Minibinder mutations against a plasmid replication, integration and excision activator

The binder covers a patch of loops and a short stretch of strand on the plasmid replication, integration and excision activator from Streptosporangiales, possibly a single domain of that protein. Structures and outcomes here are computed rather than measured, so every statement about binding is a prediction from a modeled interface.

Target sequence: MGIQGRIPVEFGQVFPHGVYATGQAEPLTNFDTKRQEIDKDTGLPVWVVDVYDADPAAKHKASAIRVRVIARECPVLPEPVMGPFRPVEFTGMTVTPYVEVSGKNPQGEPITRIAYSYRATGVQAPNTPAAGRGGARPAAGKDAA

Starting binder, 79 residues: GLKDYSKEERKKMRRFGREVLKELKRTGDVKKARKLGKKLAKKYKLPEKFTEYMAEQLKQMKNGNPPLFSLAIRYYFNQ

Structure prediction before any mutation:
């Protein structure tokens, strides 16, 4: 069973090389109704941030990755640090596994794989001191002597 | 995109990318990477649009950032 619930993950485990947005966050709009989607678990609006994985080895998967951000207000993304590239990290991340069907084999059986959809509850600049050990230097602790 | 360039041009552009990336990883110094990039652009006679794009990216880069440099090259080829 691959499609069940939202599984908490850490941003740095999923994107160890970081990600960059090349645009703003936008509302996730239902095609038919033209209304912004509401997250049924929380009742909060859903926003979309499309990002590129900075992993040098990622070719096709470095194409835009959609992250759904569940928040009352539209996330404010950090300013670009080079060209169009806005460095972002996601907080409160979850992944939802699902079965992706891409066709049929010669025997007529579905070709399937496990894929993941990404959600977050916040967006921040990289290396925020409160985000964890990886980006924050405890220099305040050392210098506080 | 990639289709705008010959196979030979793409080979030189990729070589440029690998060499500048190596310099960024080795030194973390954007100024050294920019200087090397100018040298390699002349040496390989790189396409003007690519050279201008990469020069602008390295000019704007405040600190060495190898993953971002690699992304900038991939982004250029996918546009």

At the start, binder helix 4 lays L68, L71, A72 and Y75 across a surface formed by target Y20, T22, Y52, M82, P84 and F85. Binder Q57 and Q60 in helix 3, with M61 in the following loop, gather around target M82. Each candidate is made from, and compared with, the best design so far, called the template.

Candidate 1. With Q57M and F77L, predicted affinity increases. M57 gives up the glutamine's hydrogen bond to the target G83 backbone and rests against both M82 and G83, a plausible setting for a flexible nonpolar side chain. Position 77 has no lasting target contact with either residue, and binder N65 loses its hydrogen bond to target Y20. Credit cannot be divided, and both mutations enter the template.

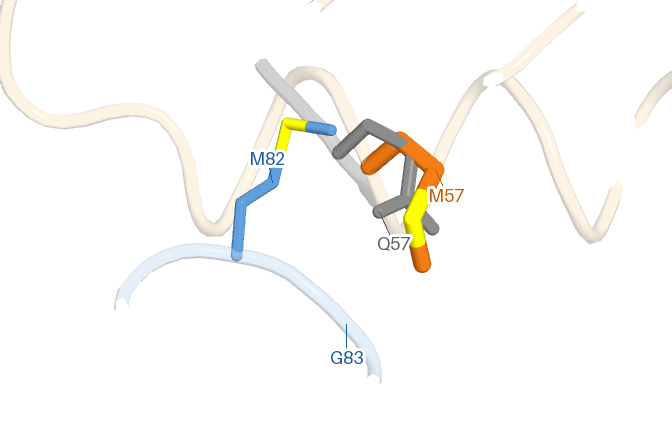
Q57M beside target M82 and G83, with the old side chain gray, the new one orange and target residues blue. Only one of the repeated predictions is pictured each time, with dashes for its possible hydrogen bonds; a bond that most other predictions lack is treated as absent in the text.

Candidate 2. M57I, Q60M and Y75E make predicted binding much weaker. No reliable pose emerges. The mutations remove the side chain that hydrogen-bonds to target G83 and put a charge where a ring lay against target T22, Y52 and F85; either could be costly.

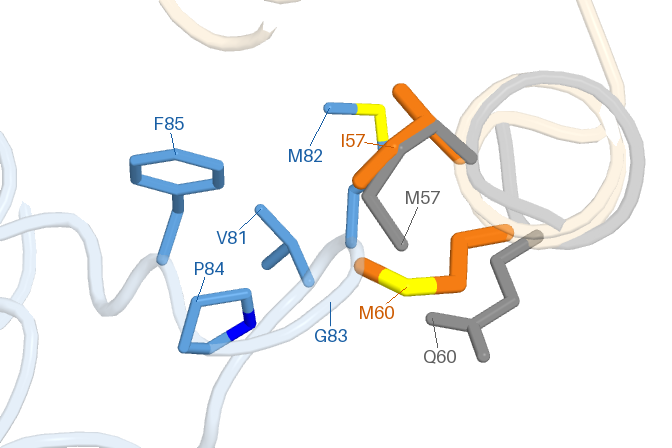
Q60M and M57I near target M82 and G83, overlaid on the earlier pose.

Candidate 3. The calculation strongly disfavors L71R with Q79E, and leaves the binder's placement uncertain. L71 sits among target Y20, Y52 and F85, while Q79 only grazes Y52. Losing the leucine's fit among those rings is the likelier cause.

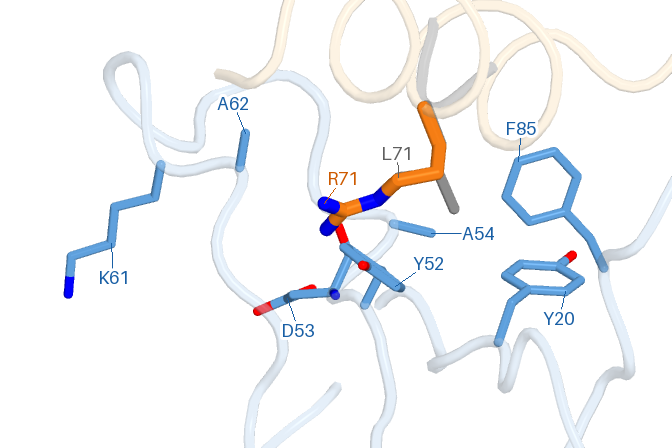
L71R among target Y20, Y52 and F85, overlaid on the earlier pose.

Candidate 4. Q60Y and L71Y are expected to reduce affinity sharply. Again the model finds no dependable pose. Tyrosines may be too bulky for the spaces beside target M82 and among the target's aromatic rings, though neither mutation is tested alone.

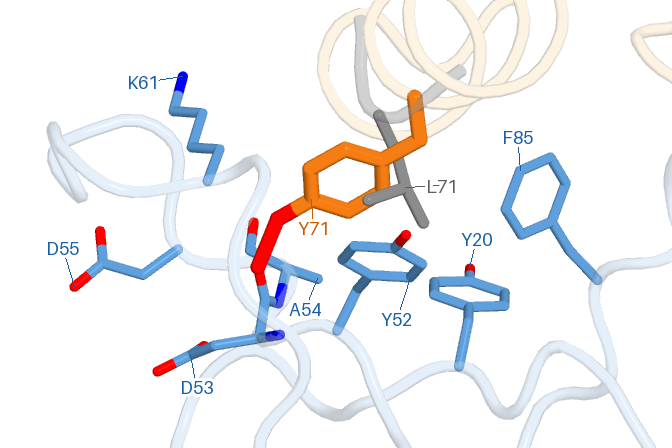
L71Y with target Y20, Y52 and F85.

Candidate 5. L2R, P67D and N78S together give stronger predicted binding. D67 keeps the proline's contact with target A54 and adds a hydrogen bond to H17, while binder N65 regains its bond to target Y20. Aspartate also suits the start of a helix. R2 and S78 make no persistent contact, so D67 is the likeliest contributor, though unproven. All three are carried forward.

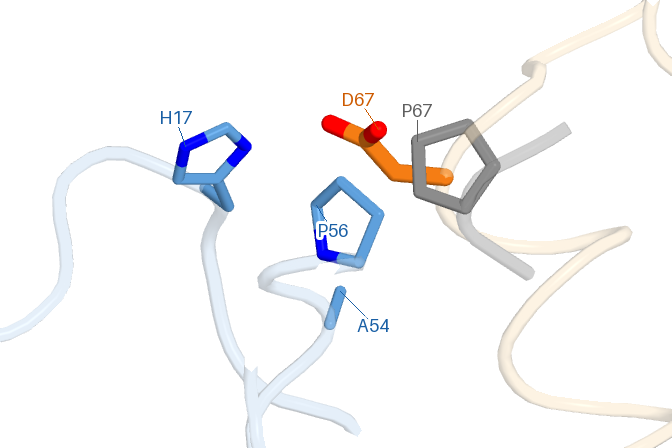
P67D beside target H17, A54 and P56.

Candidate 6. R14F leaves predicted affinity about the same. This helix 1 position holds no steady contact with either side chain. Elsewhere, binder K62 meets target V81 and binder Q60 stops packing against M82. The template stands.

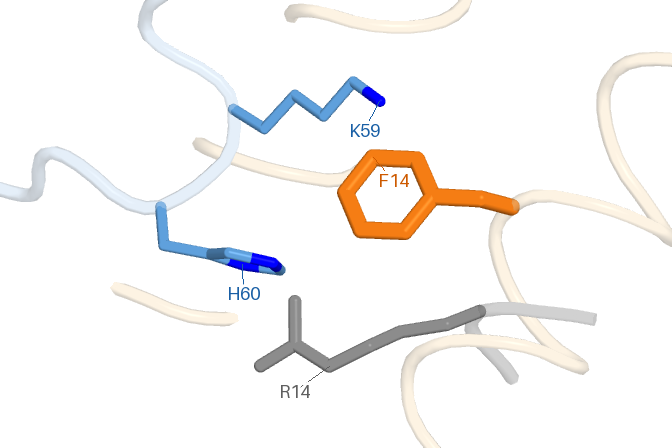
R14F with target K59 and H60.

Candidate 7. Predicted affinity decreases steeply with L71K and Y75A. No trustworthy pose remains. Both original residues lie against target Y52 and F85, so adding a charge at one and removing the ring at the other probably dismantles the nonpolar core of the interface.

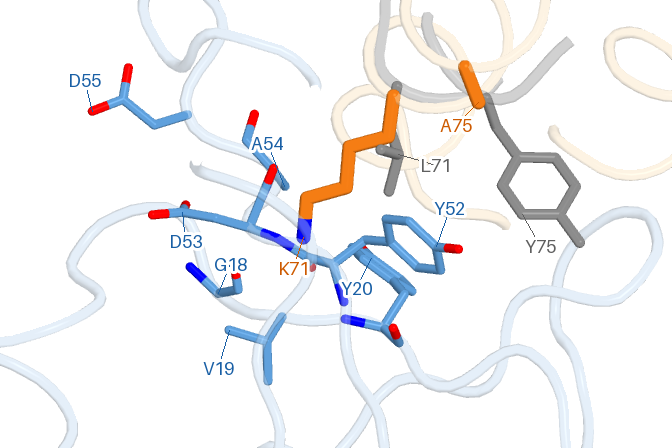
L71K and Y75A near target Y20 and Y52, overlaid on the earlier pose.

Candidate 8. G64P is favored by the calculation. Neither residue stays in contact with the target, although binder S78 now settles against target A62. Proline may stiffen the loop leading into helix 4, an inference the contacts cannot confirm. P64 joins the template.

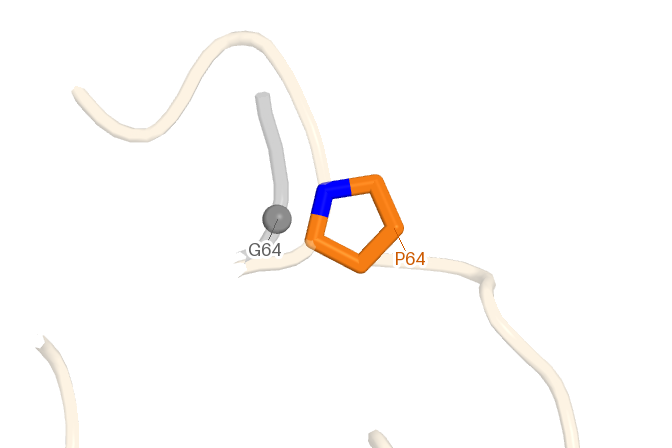
G64P, with no target residue close enough to draw.

Candidate 9. For D67S, A72I and R74Y, predicted binding is far weaker. S67 loses the hydrogen bond to target H17, and Y74 touches target K61 and A62 but lacks the arginine's bond to the D53 backbone. I72 meets target M82 instead of F85. The binder shifts, and its L71 also leaves F85, so several losses may add up.

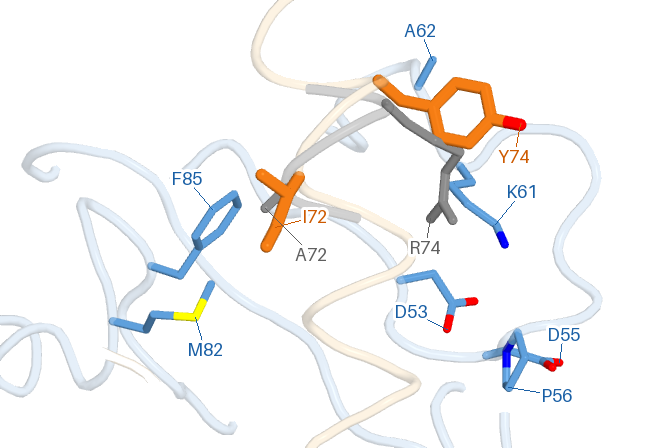
R74Y and A72I with target D53, K61, A62, M82 and F85.

Candidate 10. L68Y alone brings a large decrease in predicted affinity. The tyrosine keeps target Y20 and M82 but trades F85 for V81. The binder moves, and its N65 and D67 lose their hydrogen bonds to target Y20 and H17. New contacts from binder R2 and R74 evidently do not compensate. The ring appears to fit this hollow less well than leucine.

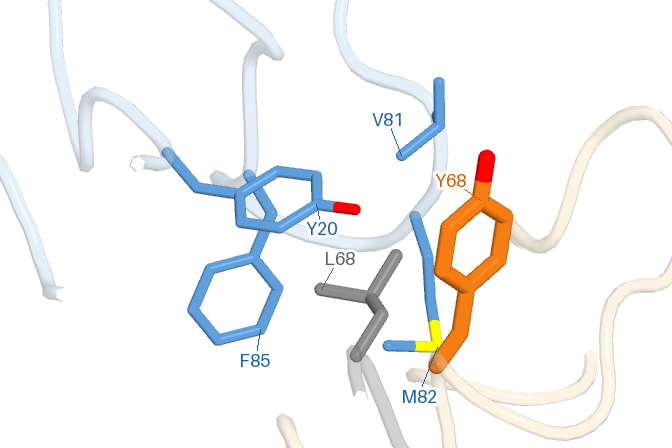
L68Y among target Y20, V81, M82 and F85.

Candidate 11. The pair M61Y and L71I is strongly disfavored by the calculation. Y61 still touches target M82, and I71 retains the leucine's partners while adding target D53 and A54. Binder R74 loses target K61, but the contacts do not explain so large a drop. Isoleucine's lower helix propensity could contribute.

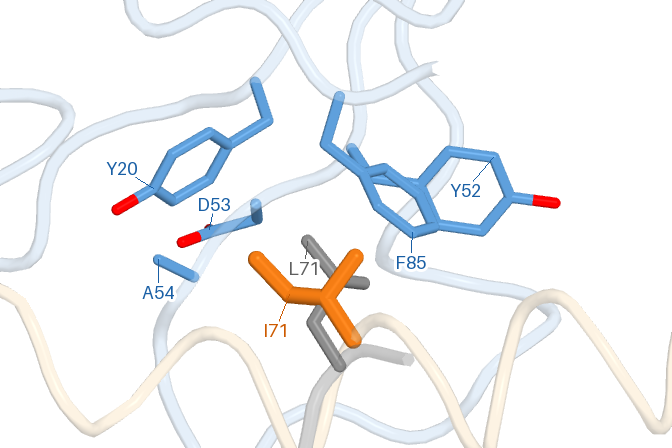
L71I with target Y20, Y52, D53, A54 and F85.

Candidate 12. L68N is expected to reduce affinity greatly. Asparagine hydrogen-bonds to target Y20 and still touches M82, but no longer packs against Y20 or F85, and binder N65 loses its own bond to Y20. Both replacements at 68 give up F85, suggesting that leucine's shape and nonpolar surface both matter.

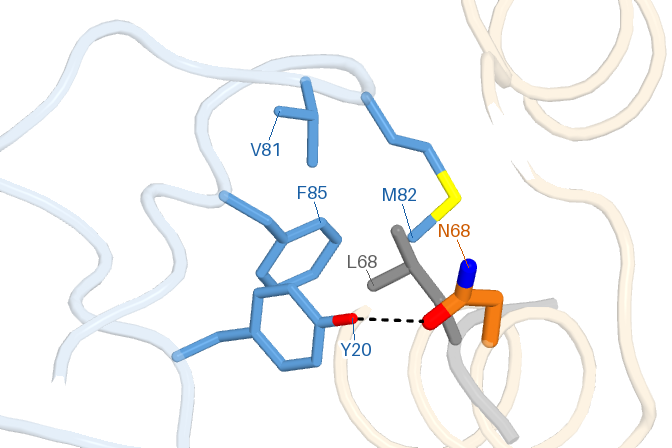
L68N among target Y20, V81, M82 and F85.

Candidate 13. With Y53N, predicted binding is much weaker. Binder Y53 in helix 3 only brushes target F85, and N53 has no lasting contact. Binder M57 now reaches F85, while S78 leaves target A62. These small changes hardly account for the result; the tyrosine may support the binder's own fold.

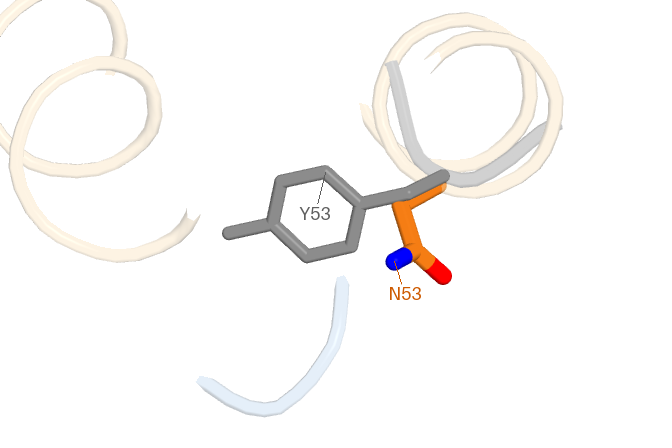
Y53N, with the old binder overlaid on the new pose and no target residue close enough to draw.

Candidate 14. M61R, D67E and S78Q cause predicted affinity to decrease markedly. E67 keeps the hydrogen bond to target H17 and extends to P56, and Q78 stays against target A62. R61, however, abandons target M82, and binder R74 leaves target K61. The lost methionine-to-methionine contact is a plausible cause, though not isolated.

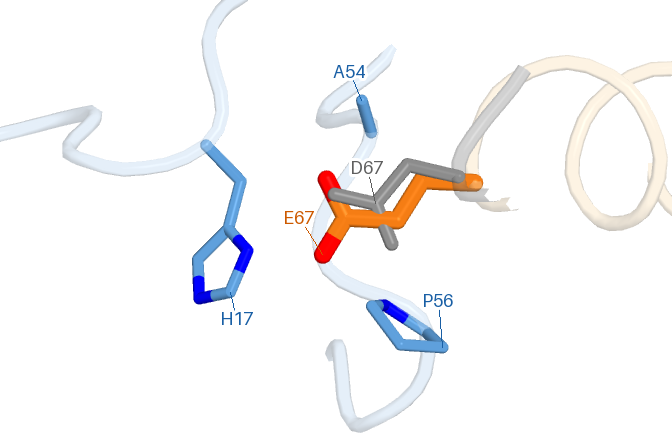
D67E beside target H17, A54 and P56.

Candidate 15. Y75Q gives weaker predicted binding. Glutamine still touches target Y52 and F85 and adds a hydrogen bond to the A62 backbone, but loses T22, while binder S78 slips off A62. The broad tyrosine ring seems to cover this surface better, consistent with the candidates carrying glutamate or alanine here.

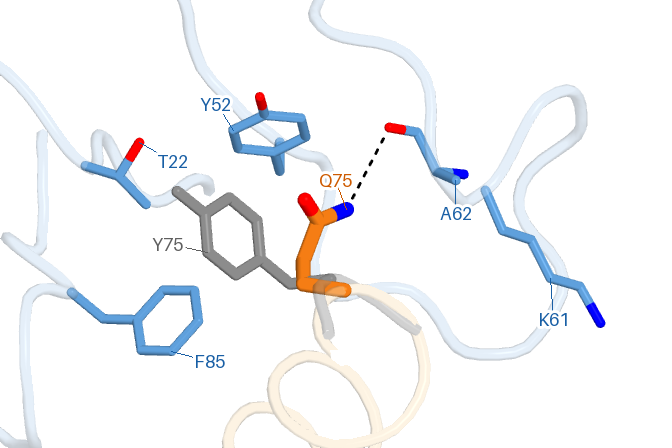
Y75Q with target T22, Y52, A62 and F85.

Candidate 16. Predicted affinity decreases with M61F. The ring keeps target M82, and binder K62 and N63 gain contact with target V81, including a backbone hydrogen bond from K62. Meanwhile binder Q60, R74 and S78 lose their packing against target M82, K61 and A62, respectively. Methionine may seat the whole binder better than any replacement tried here.

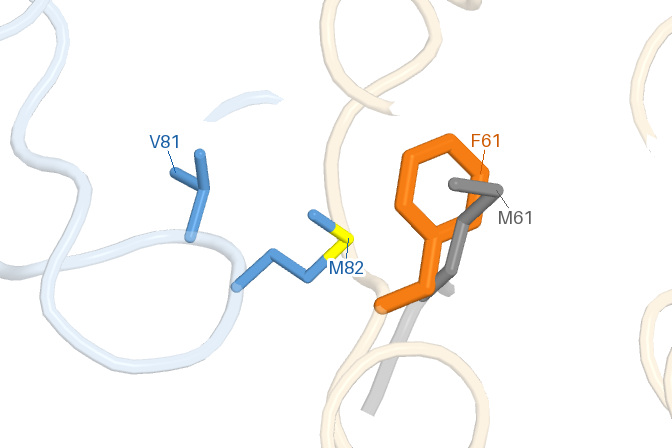
M61F beside target V81 and M82.

Candidate 17. The calculation heavily disfavors D67R, L71G and S78L. R67 still hydrogen-bonds to target H17 but leaves A54, and L78 only skims target Y52. G71 makes a backbone hydrogen bond to Y52, yet has no side chain to fill the aromatic hollow, probably a major loss. The binder shifts, breaking the bonds from its N65 and R74 to target Y20 and D53.

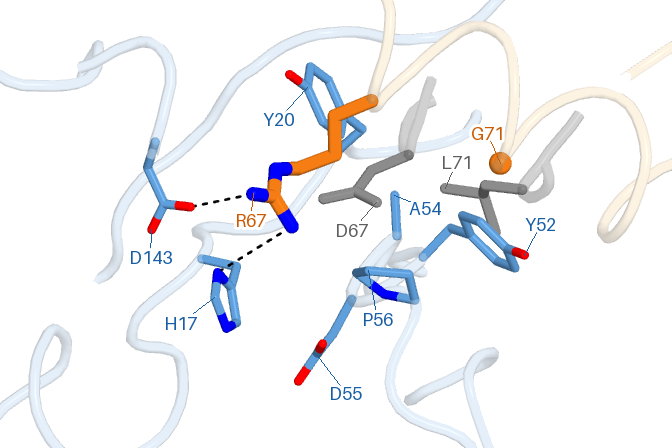
D67R and L71G with target H17, Y20, Y52 and A54.

Candidate 18. L71D with R74K yields far weaker predicted binding, and the pose cannot be trusted. Aspartate would bring a charge among the target's aromatic rings, while lysine may not reproduce arginine's bond to the target D53 backbone.

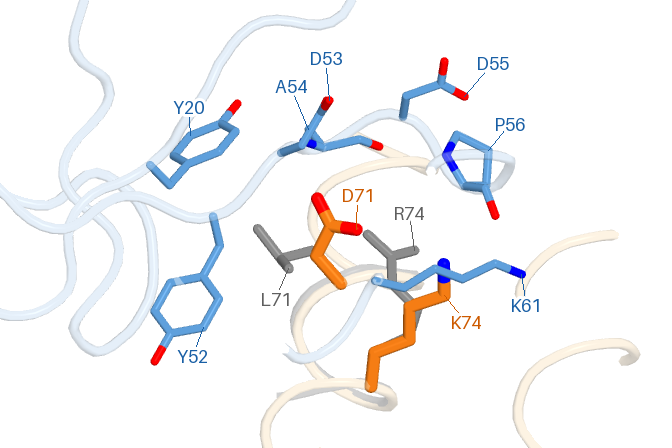
L71D and R74K near target Y20, Y52 and D53, overlaid on the earlier pose.

Candidate 19. N63E leaves predicted binding essentially unchanged. Neither side chain at this loop position engages the target steadily, and the template is retained.

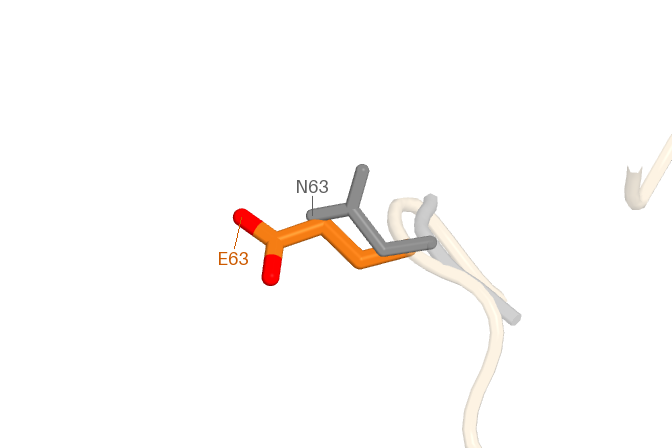
N63E, with no target residue close enough to draw.

The best design is candidate 8, carrying L2R, Q57M, G64P, P67D, F77L and N78S. Its predicted binding is far stronger than that of the starting binder, and its interface is modeled with confidence.

Final sequence: GRKDYSKEERKKMRRFGREVLKELKRTGDVKKARKLGKKLAKKYKLPEKFTEYMAEMLKQMKNPNPDLFSLAIRYYLSQ

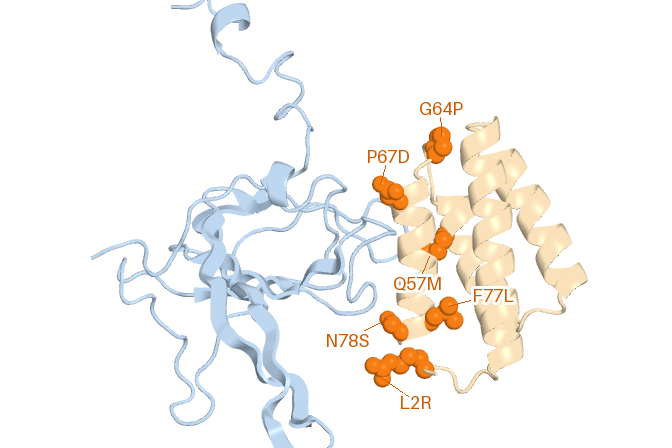
The final complex, with the target pale blue, the binder pale orange and side chains that differ from the start as orange spheres.

Against this target, the predictions favor a closely fitted nonpolar face on helix 4. Binder L68 lies against target Y20, M82 and F85, L71 against Y20, Y52 and F85, and Y75 against T22, Y52 and F85, with a small A72 beside F85. Binder M57 and M61 supply flexible nonpolar contact around target M82.

At the rim, the favored design has hydrogen bonds from binder Q60 to the target G83 backbone, N65 to Y20, D67 to H17 and R74 to the D53 backbone. Away from close contact, the calculation prefers proline at binder position 64 and tyrosine at 53, and tolerates the changes tried at 14 and 63.

The predictions argue against a ring or a polar side chain at 68, a ring at 61, and giving up the ring at 75. Every candidate that replaces L71 is strongly disfavored, although each also carries another mutation. An added hydrogen bond is not expected to repay lost packing on the target's aromatic surface.